# Mutating a nanobody against a ubiquitin Mut7-C domain-containing protein

Target, from Eubacteriales (possibly one domain of the protein): MKITIRFYGPLDKYGSQLGLYQQEIKSDFTLAQLVEQLGVPYSSLGLVVVNSVKRDVGYRLEENDEVKFFPIIAGG

Starting nanobody: QLQLVESGGGLVQAGGSMRLSCAASRNIRIYVMGWHRQAPGKQRELVAKINKYGTIYADSVKGRFTISRDNTKNTVYLQMNSLKVEDTAVYYCAASNPGDDGIYWGQGTQVTVSS

Here is the predicted structure of the unmutated complex.
Amino acid sequence: MKITIRFYGPLDKYGSQLGLYQQEIKSDFTLAQLVEQLGVPYSSLGLVVVNSVKRDVGYRLEENDEVKFFPIIAGG
Amino acid sequence: QLQLVESGGGLVQAGGSMRLSCAASRNIRIYVMGWHRQAPGKQRELVAKINKYGTIYADSVKGRFTISRDNTKNTVYLQMNSLKVEDTAVYYCAASNPGDDGIYWGQGTQVTVSS
């Protein structure tokens, strides 16, 4: 299935720096499986937004979902 | 700690094939291994990634490029077929693990596709 991905800030090193881009993935993927496939460290991942809604990693991805990865906000 | 060394880049004619290799200094089984590329004056883009469960590809290379790995040799490969001039870039090997703090990069290898 195809989804659209965007990485914000320093997370773009785990994907493309091209803003929004299409990515083909396996059907029946969860956000957790996508994070693992992309190799994004959990220590760097702040939140994930799918179609303007915050989702946890258990969310089941659907065709044409728009997935945005935001880094942890520096507050340290 | 993890060192990555790319090889196999060079000059190739459009329509041709080339295989890149990325040798790792330690066991790669736990890593998400991947290839990224950056053309002159352009932003870096993902080409392909592989982990123990499967592979993903950029739309621009799907059906033409194949990522694979040999865990016994700690090596990742990128087989590039049907090369186009727009595939010209520096290709970087990368490794990351969800349990790590970041990503490891190789030095890059130049791929130049002439028409």

The nanobody's framework lies against target G15 to L18, its CDR2 reaches target Y14, Q23, Q37 and L38, and its CDR1 and CDR3 meet around target G39. Numbering is sequential along each chain, not by an antibody scheme.

All structures and binding outcomes here are computed, not measured. Each round mutates the template, the best binder so far; the contact partners named are always target residues.

## Round 1: V32T, T55S, P98A, I103L

Problem: V32 rests on target G39, T55 grazes Q37, P98 meets E36 and Y42, and I103 covers K13 and Y14. What do these mutations do?

Solution: The variant is expected to be a stronger binder and becomes the template. T32 adds a hydrogen bond to the E36 backbone, A98 and L103 keep the old contacts, and S55 has no lasting partner. Binder Y53 now engages F29, Q33 and E36. The new bonds plausibly help, though no mutation is isolated.

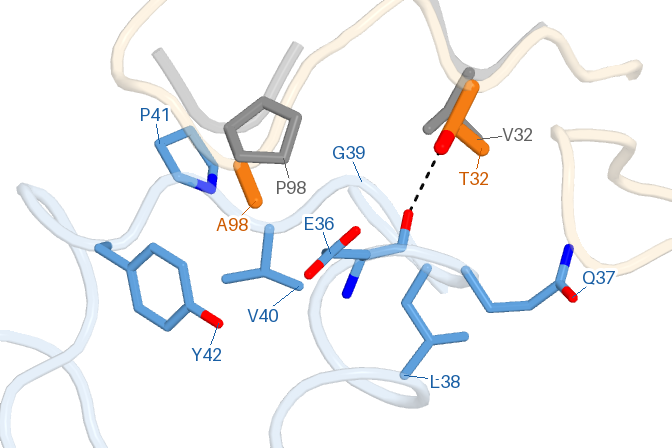
P98A and V32T, with old side chains gray, new ones orange and target E36 to Y42 blue. Here and below, any dashes link polar atoms that lie close in one sampled model; the discussion ignores those that don't recur across predictions.

## Round 2: K49F, I50S, N51H, Y57Q

Problem: In CDR2, K49 hydrogen-bonds to the target's Y14 and L38 backbones, I50 skims Q37, N51 bonds to E36 and Q37, and Y57's backbone bonds to Q23. How does the variant fare?

Solution: It is expected to be a far weaker binder and cannot be placed reliably. Losing the K49 and N51 bonds may be responsible.

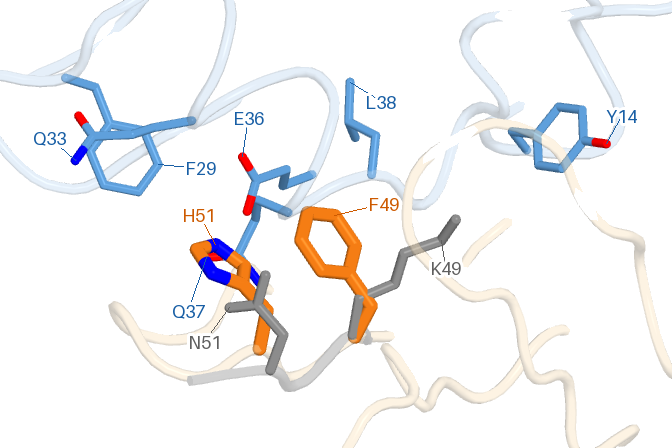
K49F and N51H on the template's pose, near target Y14 and E36 to L38.

## Round 3: N51Y, I56S, Y57H, A98F

Problem: N51 bonds to target E36 and Q37, I56 lies against Q23, I25 and Q37, Y57 bonds to Q23, and A98 meets E36 and Y42. What follows?

Solution: A much weaker binder is expected, its position uncertain. Rings at 51 and 98 may crowd the target helix, while serine offers less packing than isoleucine.

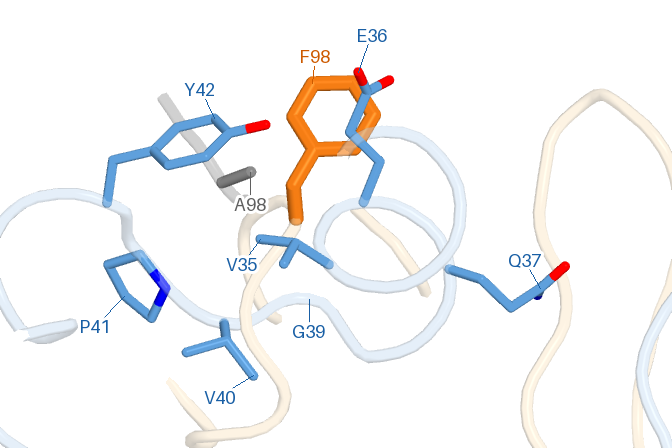
A98F on the template's pose, near target E36 and Y42.

## Round 4: T32S, S55T, G99Y, G102P

Problem: T32 in CDR1 touches target E36 and G39; S55 and the two CDR3 glycines have no stable partners. Do these changes matter?

Solution: Yes, the result is expected to be a far weaker binder. No dependable complex emerges to show why. Proline might distort CDR3, or the T32 methyl might be missed.

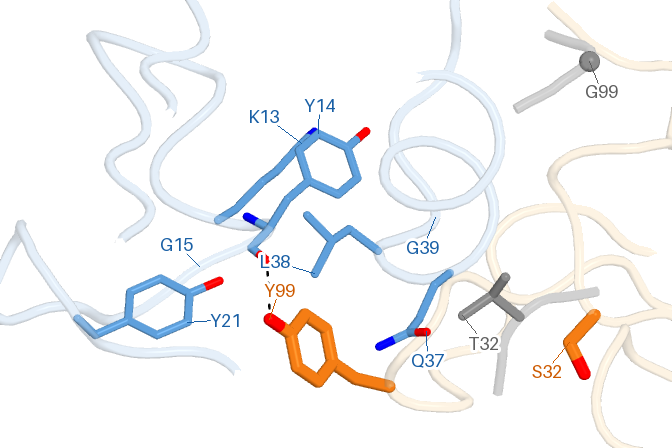
T32S and G99Y, with target K13 to G15 and Q37 to G39.

## Round 5: T32I, N51F, S96H, L103V

Problem: T32 and N51 bond to the target's E36 backbone, S96 bonds to the G39 backbone beside Y14, and L103 covers K13 and Y14. What is the effect?

Solution: Expect a much weaker binder, with no settled placement. Isoleucine and phenylalanine side chains cannot hydrogen-bond, and histidine may not fit where serine did.

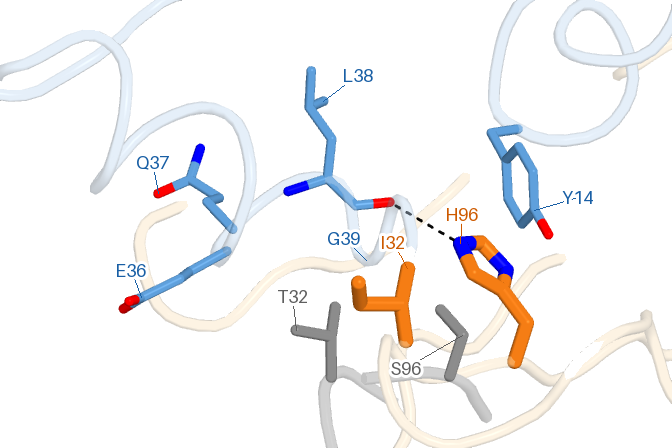
S96H and T32I, with target Y14, E36 and G39.

## Round 6: S96T, N97R, A98P, L103F

Problem: Along CDR3, S96 touches target Y14 and G39, N97 brushes G39 and P41, A98 meets E36 and Y42, and L103 covers K13 and Y14. Stronger or weaker?

Solution: Far weaker, by prediction, and the binding geometry is unresolved. Proline fitted at 98 in the starting design, so added bulk elsewhere seems the likelier cause.

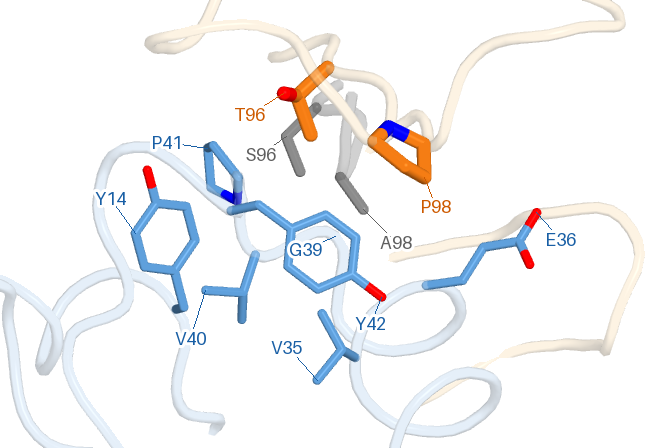
A98P and S96T, with target Y14, E36, G39 and Y42.

## Round 7: G99Y

Problem: G99 in CDR3 makes no persistent contact. What does tyrosine do on its own?

Solution: This design is expected to be a stronger binder and becomes the template. Y99 lies against target E36 and Y42 and hydrogen-bonds to E36, probably extending the interface where glycine could not reach. Round 4's loss therefore points to its other mutations, or their combination with this one.

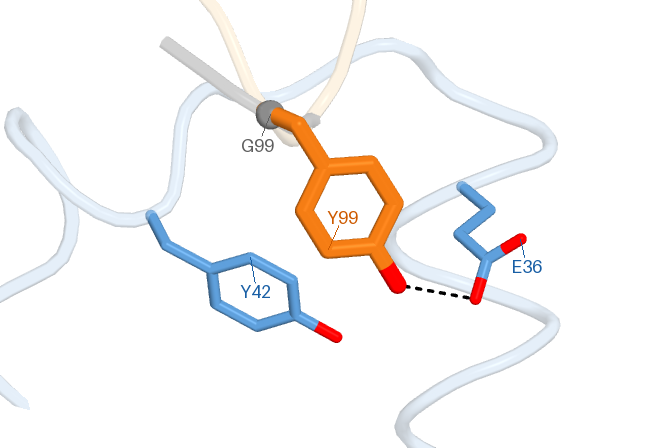
G99Y, with target E36 and Y42.

## Round 8: A98V

Problem: A98 sits against target E36 and Y42, sharing a backbone hydrogen bond with Y42. What comes of a larger side chain?

Solution: A weaker binder is expected, so alanine stays. V98 keeps those contacts and adds V35, but binder Y99 loses E36 and S96 no longer packs against G39. The branched side chain seems to displace its neighbors, costing more than it gains.

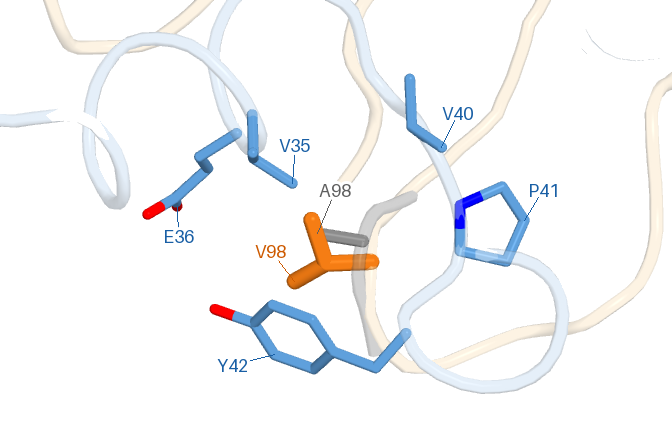
A98V, with target V35, E36 and Y42.

## Round 9: K49Y

Problem: K49 leans on target L38 and bonds to the Y14 and L38 backbones. How does tyrosine compare?

Solution: The mutant is expected to be a far weaker binder, and its docking is uncertain. Lysine's flexible chain and amine probably bridge two backbone carbonyls in a way a rigid phenol cannot.

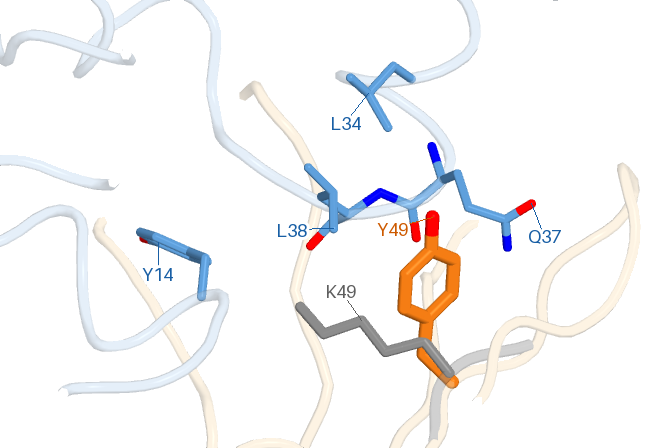
K49Y on the template's pose, near target Y14 and L38.

## Round 10: Y53G, S96D, Y99V, D101N

Problem: Y53 and Y99 both bond to target E36, S96 bonds to G39, and D101 grazes P41 and S43. What happens?

Solution: The prediction is a much weaker binder with no clear orientation. Both tyrosine hydroxyls are gone, and aspartate probably cannot replace serine as a hydrogen-bond donor.

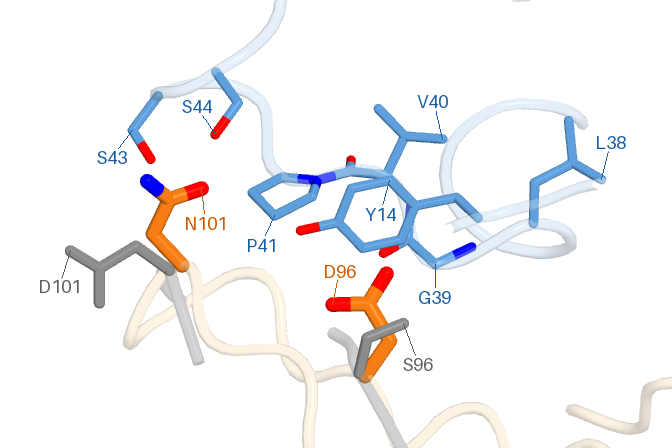
S96D and D101N on the template's pose, near target Y14, G39, P41 and S43.

## Round 11: K49P, I50M, S96R, Y99W

Problem: K49 bridges target Y14 and L38, I50 skims Q37, S96 touches Y14 and G39, and Y99 meets E36 and Y42. How does this set perform?

Solution: It is expected to give a far weaker binder, without a trustworthy complex. Given round 9, losing the lysine may be enough.

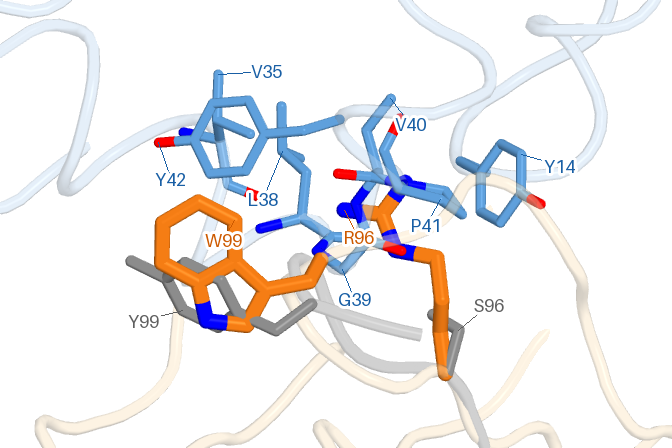
S96R and Y99W on the template's pose, near target Y14, G39 and Y42.

## Round 12: I50A, Y53D, Y57V, Y99P

Problem: I50 brushes target Q37, Y53 covers F29, Q33 and E36, Y57 bonds to Q23, and Y99 meets E36 and Y42. What is predicted?

Solution: A much weaker binder is expected, with no reliable fit. Aromatic packing is presumably lost, and D53 may repel target E36.

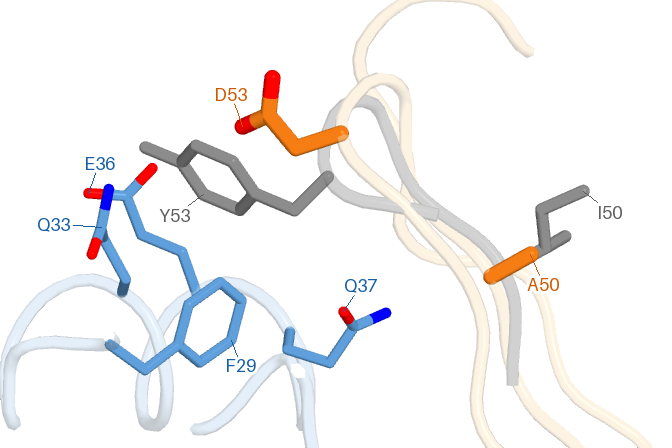
Y53D and I50A on the template's pose, near target F29, Q33, E36 and Q37.

## Round 13: Y53L, I56Y, Y57N, S96I

Problem: Y53 bonds to target E36, I56 lies against Q23, I25 and Q37, Y57 bonds to Q23, and S96 to G39. Which way does binding move?

Solution: The variant is expected to be a far weaker binder, its arrangement undetermined. Nonpolar side chains at 53 and 96 cannot keep the hydrogen bonds, which may contribute.

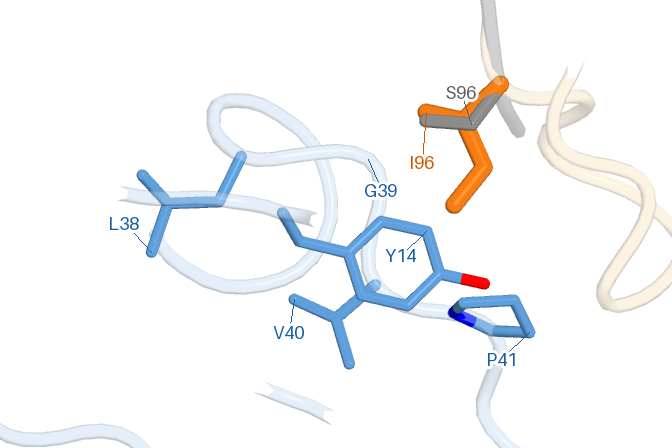
S96I on the template's pose, near target Y14 and G39.

## Round 14: T32V, A98P, Y99D, L103I

Problem: T32 touches target E36 and G39, A98 and Y99 meet E36 and Y42, and L103 covers K13 and Y14. What do three reversions and an aspartate yield?

Solution: They are expected to yield a much weaker binder. P98 and I103 keep the contacts, with P98 adding G39. V32 rests on Q37 and G39 without the E36 bond, and D99 only grazes Y42. Weakened anchoring at E36, perhaps with charge repulsion, is the likely cause.

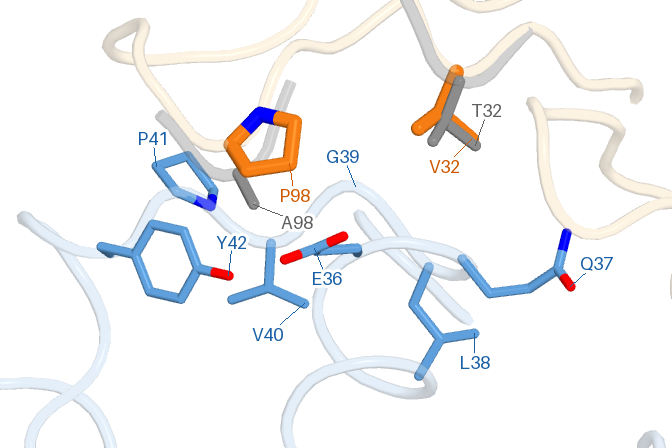
A98P and T32V, with target E36 to Y42.

## Round 15: I50S, Y53Q, Y99W, D101Y

Problem: Y53 and Y99 flank target E36, while I50 lightly touches Q37, and D101 skims P41 and S43. What results?

Solution: Expect a far weaker binder that the model cannot seat with confidence. Replacing both tyrosines may be the main cost.

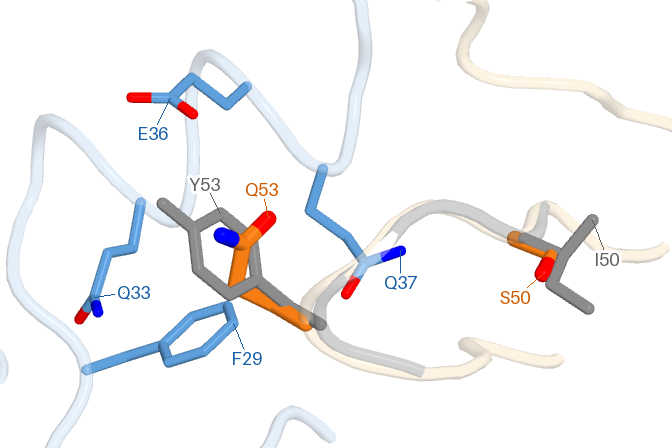
Y53Q and I50S on the template's pose, near target F29, Q33, E36 and Q37.

## Round 16: G54S, S96A, D101E, L103T

Problem: G54's backbone bonds to target Q37, S96 bonds to G39, D101 grazes P41 and S43, and L103 covers K13 and Y14. How do these swaps fare?

Solution: The design is expected to be a much weaker binder, with no well-defined position. Alanine lacks the S96 hydroxyl, and serine may disturb the CDR2 turn.

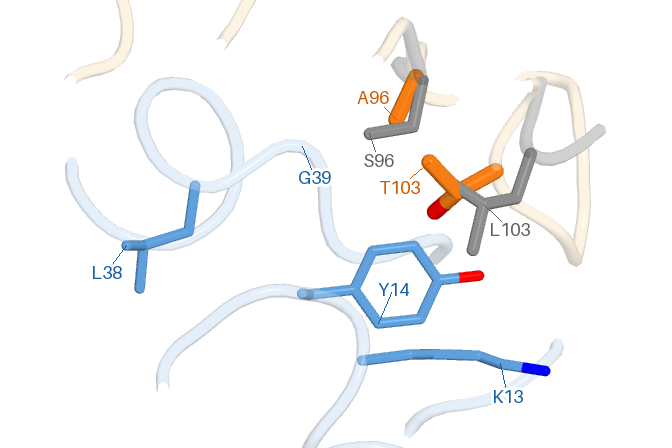
S96A and L103T on the template's pose, near target K13, Y14 and G39.

## Round 17: G54R

Problem: G54 in CDR2 bonds through its backbone to target Q37. What does adding a long, charged side chain do?

Solution: A far weaker binder is expected, and no convincing placement appears. Glycine probably permits a close approach or backbone shape that arginine cannot.

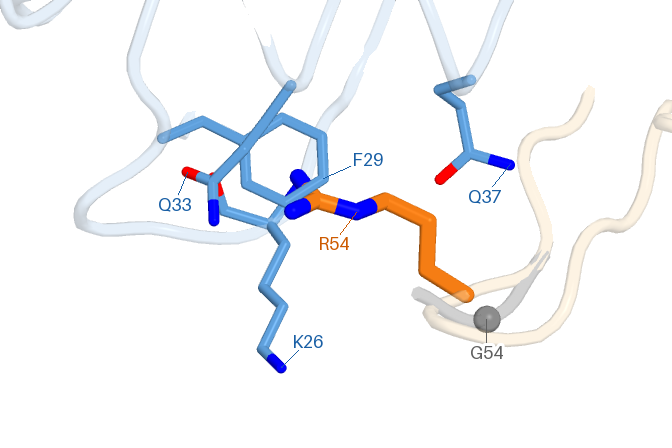
G54R on the template's pose, near target K26, F29, Q33 and Q37.

## What this target wants

The best design comes from round 7 and carries V32T, T55S, P98A, G99Y and I103L. It is expected to be a far stronger binder than the start.

Final sequence: QLQLVESGGGLVQAGGSMRLSCAASRNIRIYTMGWHRQAPGKQRELVAKINKYGSIYADSVKGRFTISRDNTKNTVYLQMNSLKVEDTAVYYCAASNAYDDGLYWGQGTQVTVSS

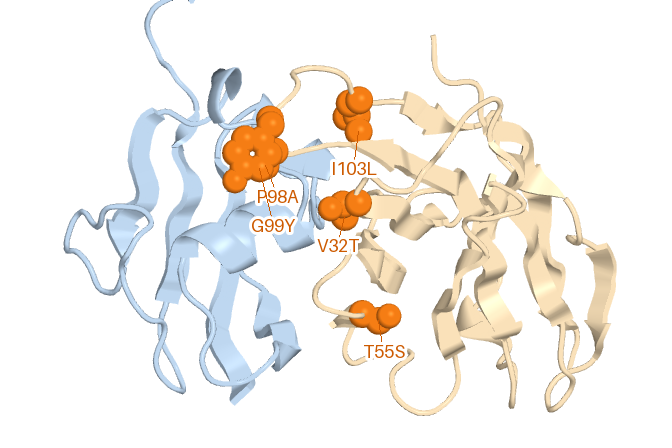
The final complex, with the target pale blue, the binder pale orange and mutated side chains as orange spheres.

The predictions favor hydrogen bonds to the target's exposed backbone: binder K49 to Y14 and L38, T32 and N51 to E36, and S96 to G39. They also favor binder tyrosines at 53 and 99, flanking target E36 and resting on F29 and Y42. Binder I56 and L103 supply nonpolar packing, while the framework holds target G15 to Q17 and forms a salt bridge from K62 to target E24.

Single mutations give the clearest guidance: tyrosine over glycine at 99, alanine over valine at 98, lysine over tyrosine at 49, and glycine over arginine at 54. Grouped mutations suggest, less firmly, keeping binder positions 32, 51 and 96 small and polar, and avoiding acidic side chains beside target E36.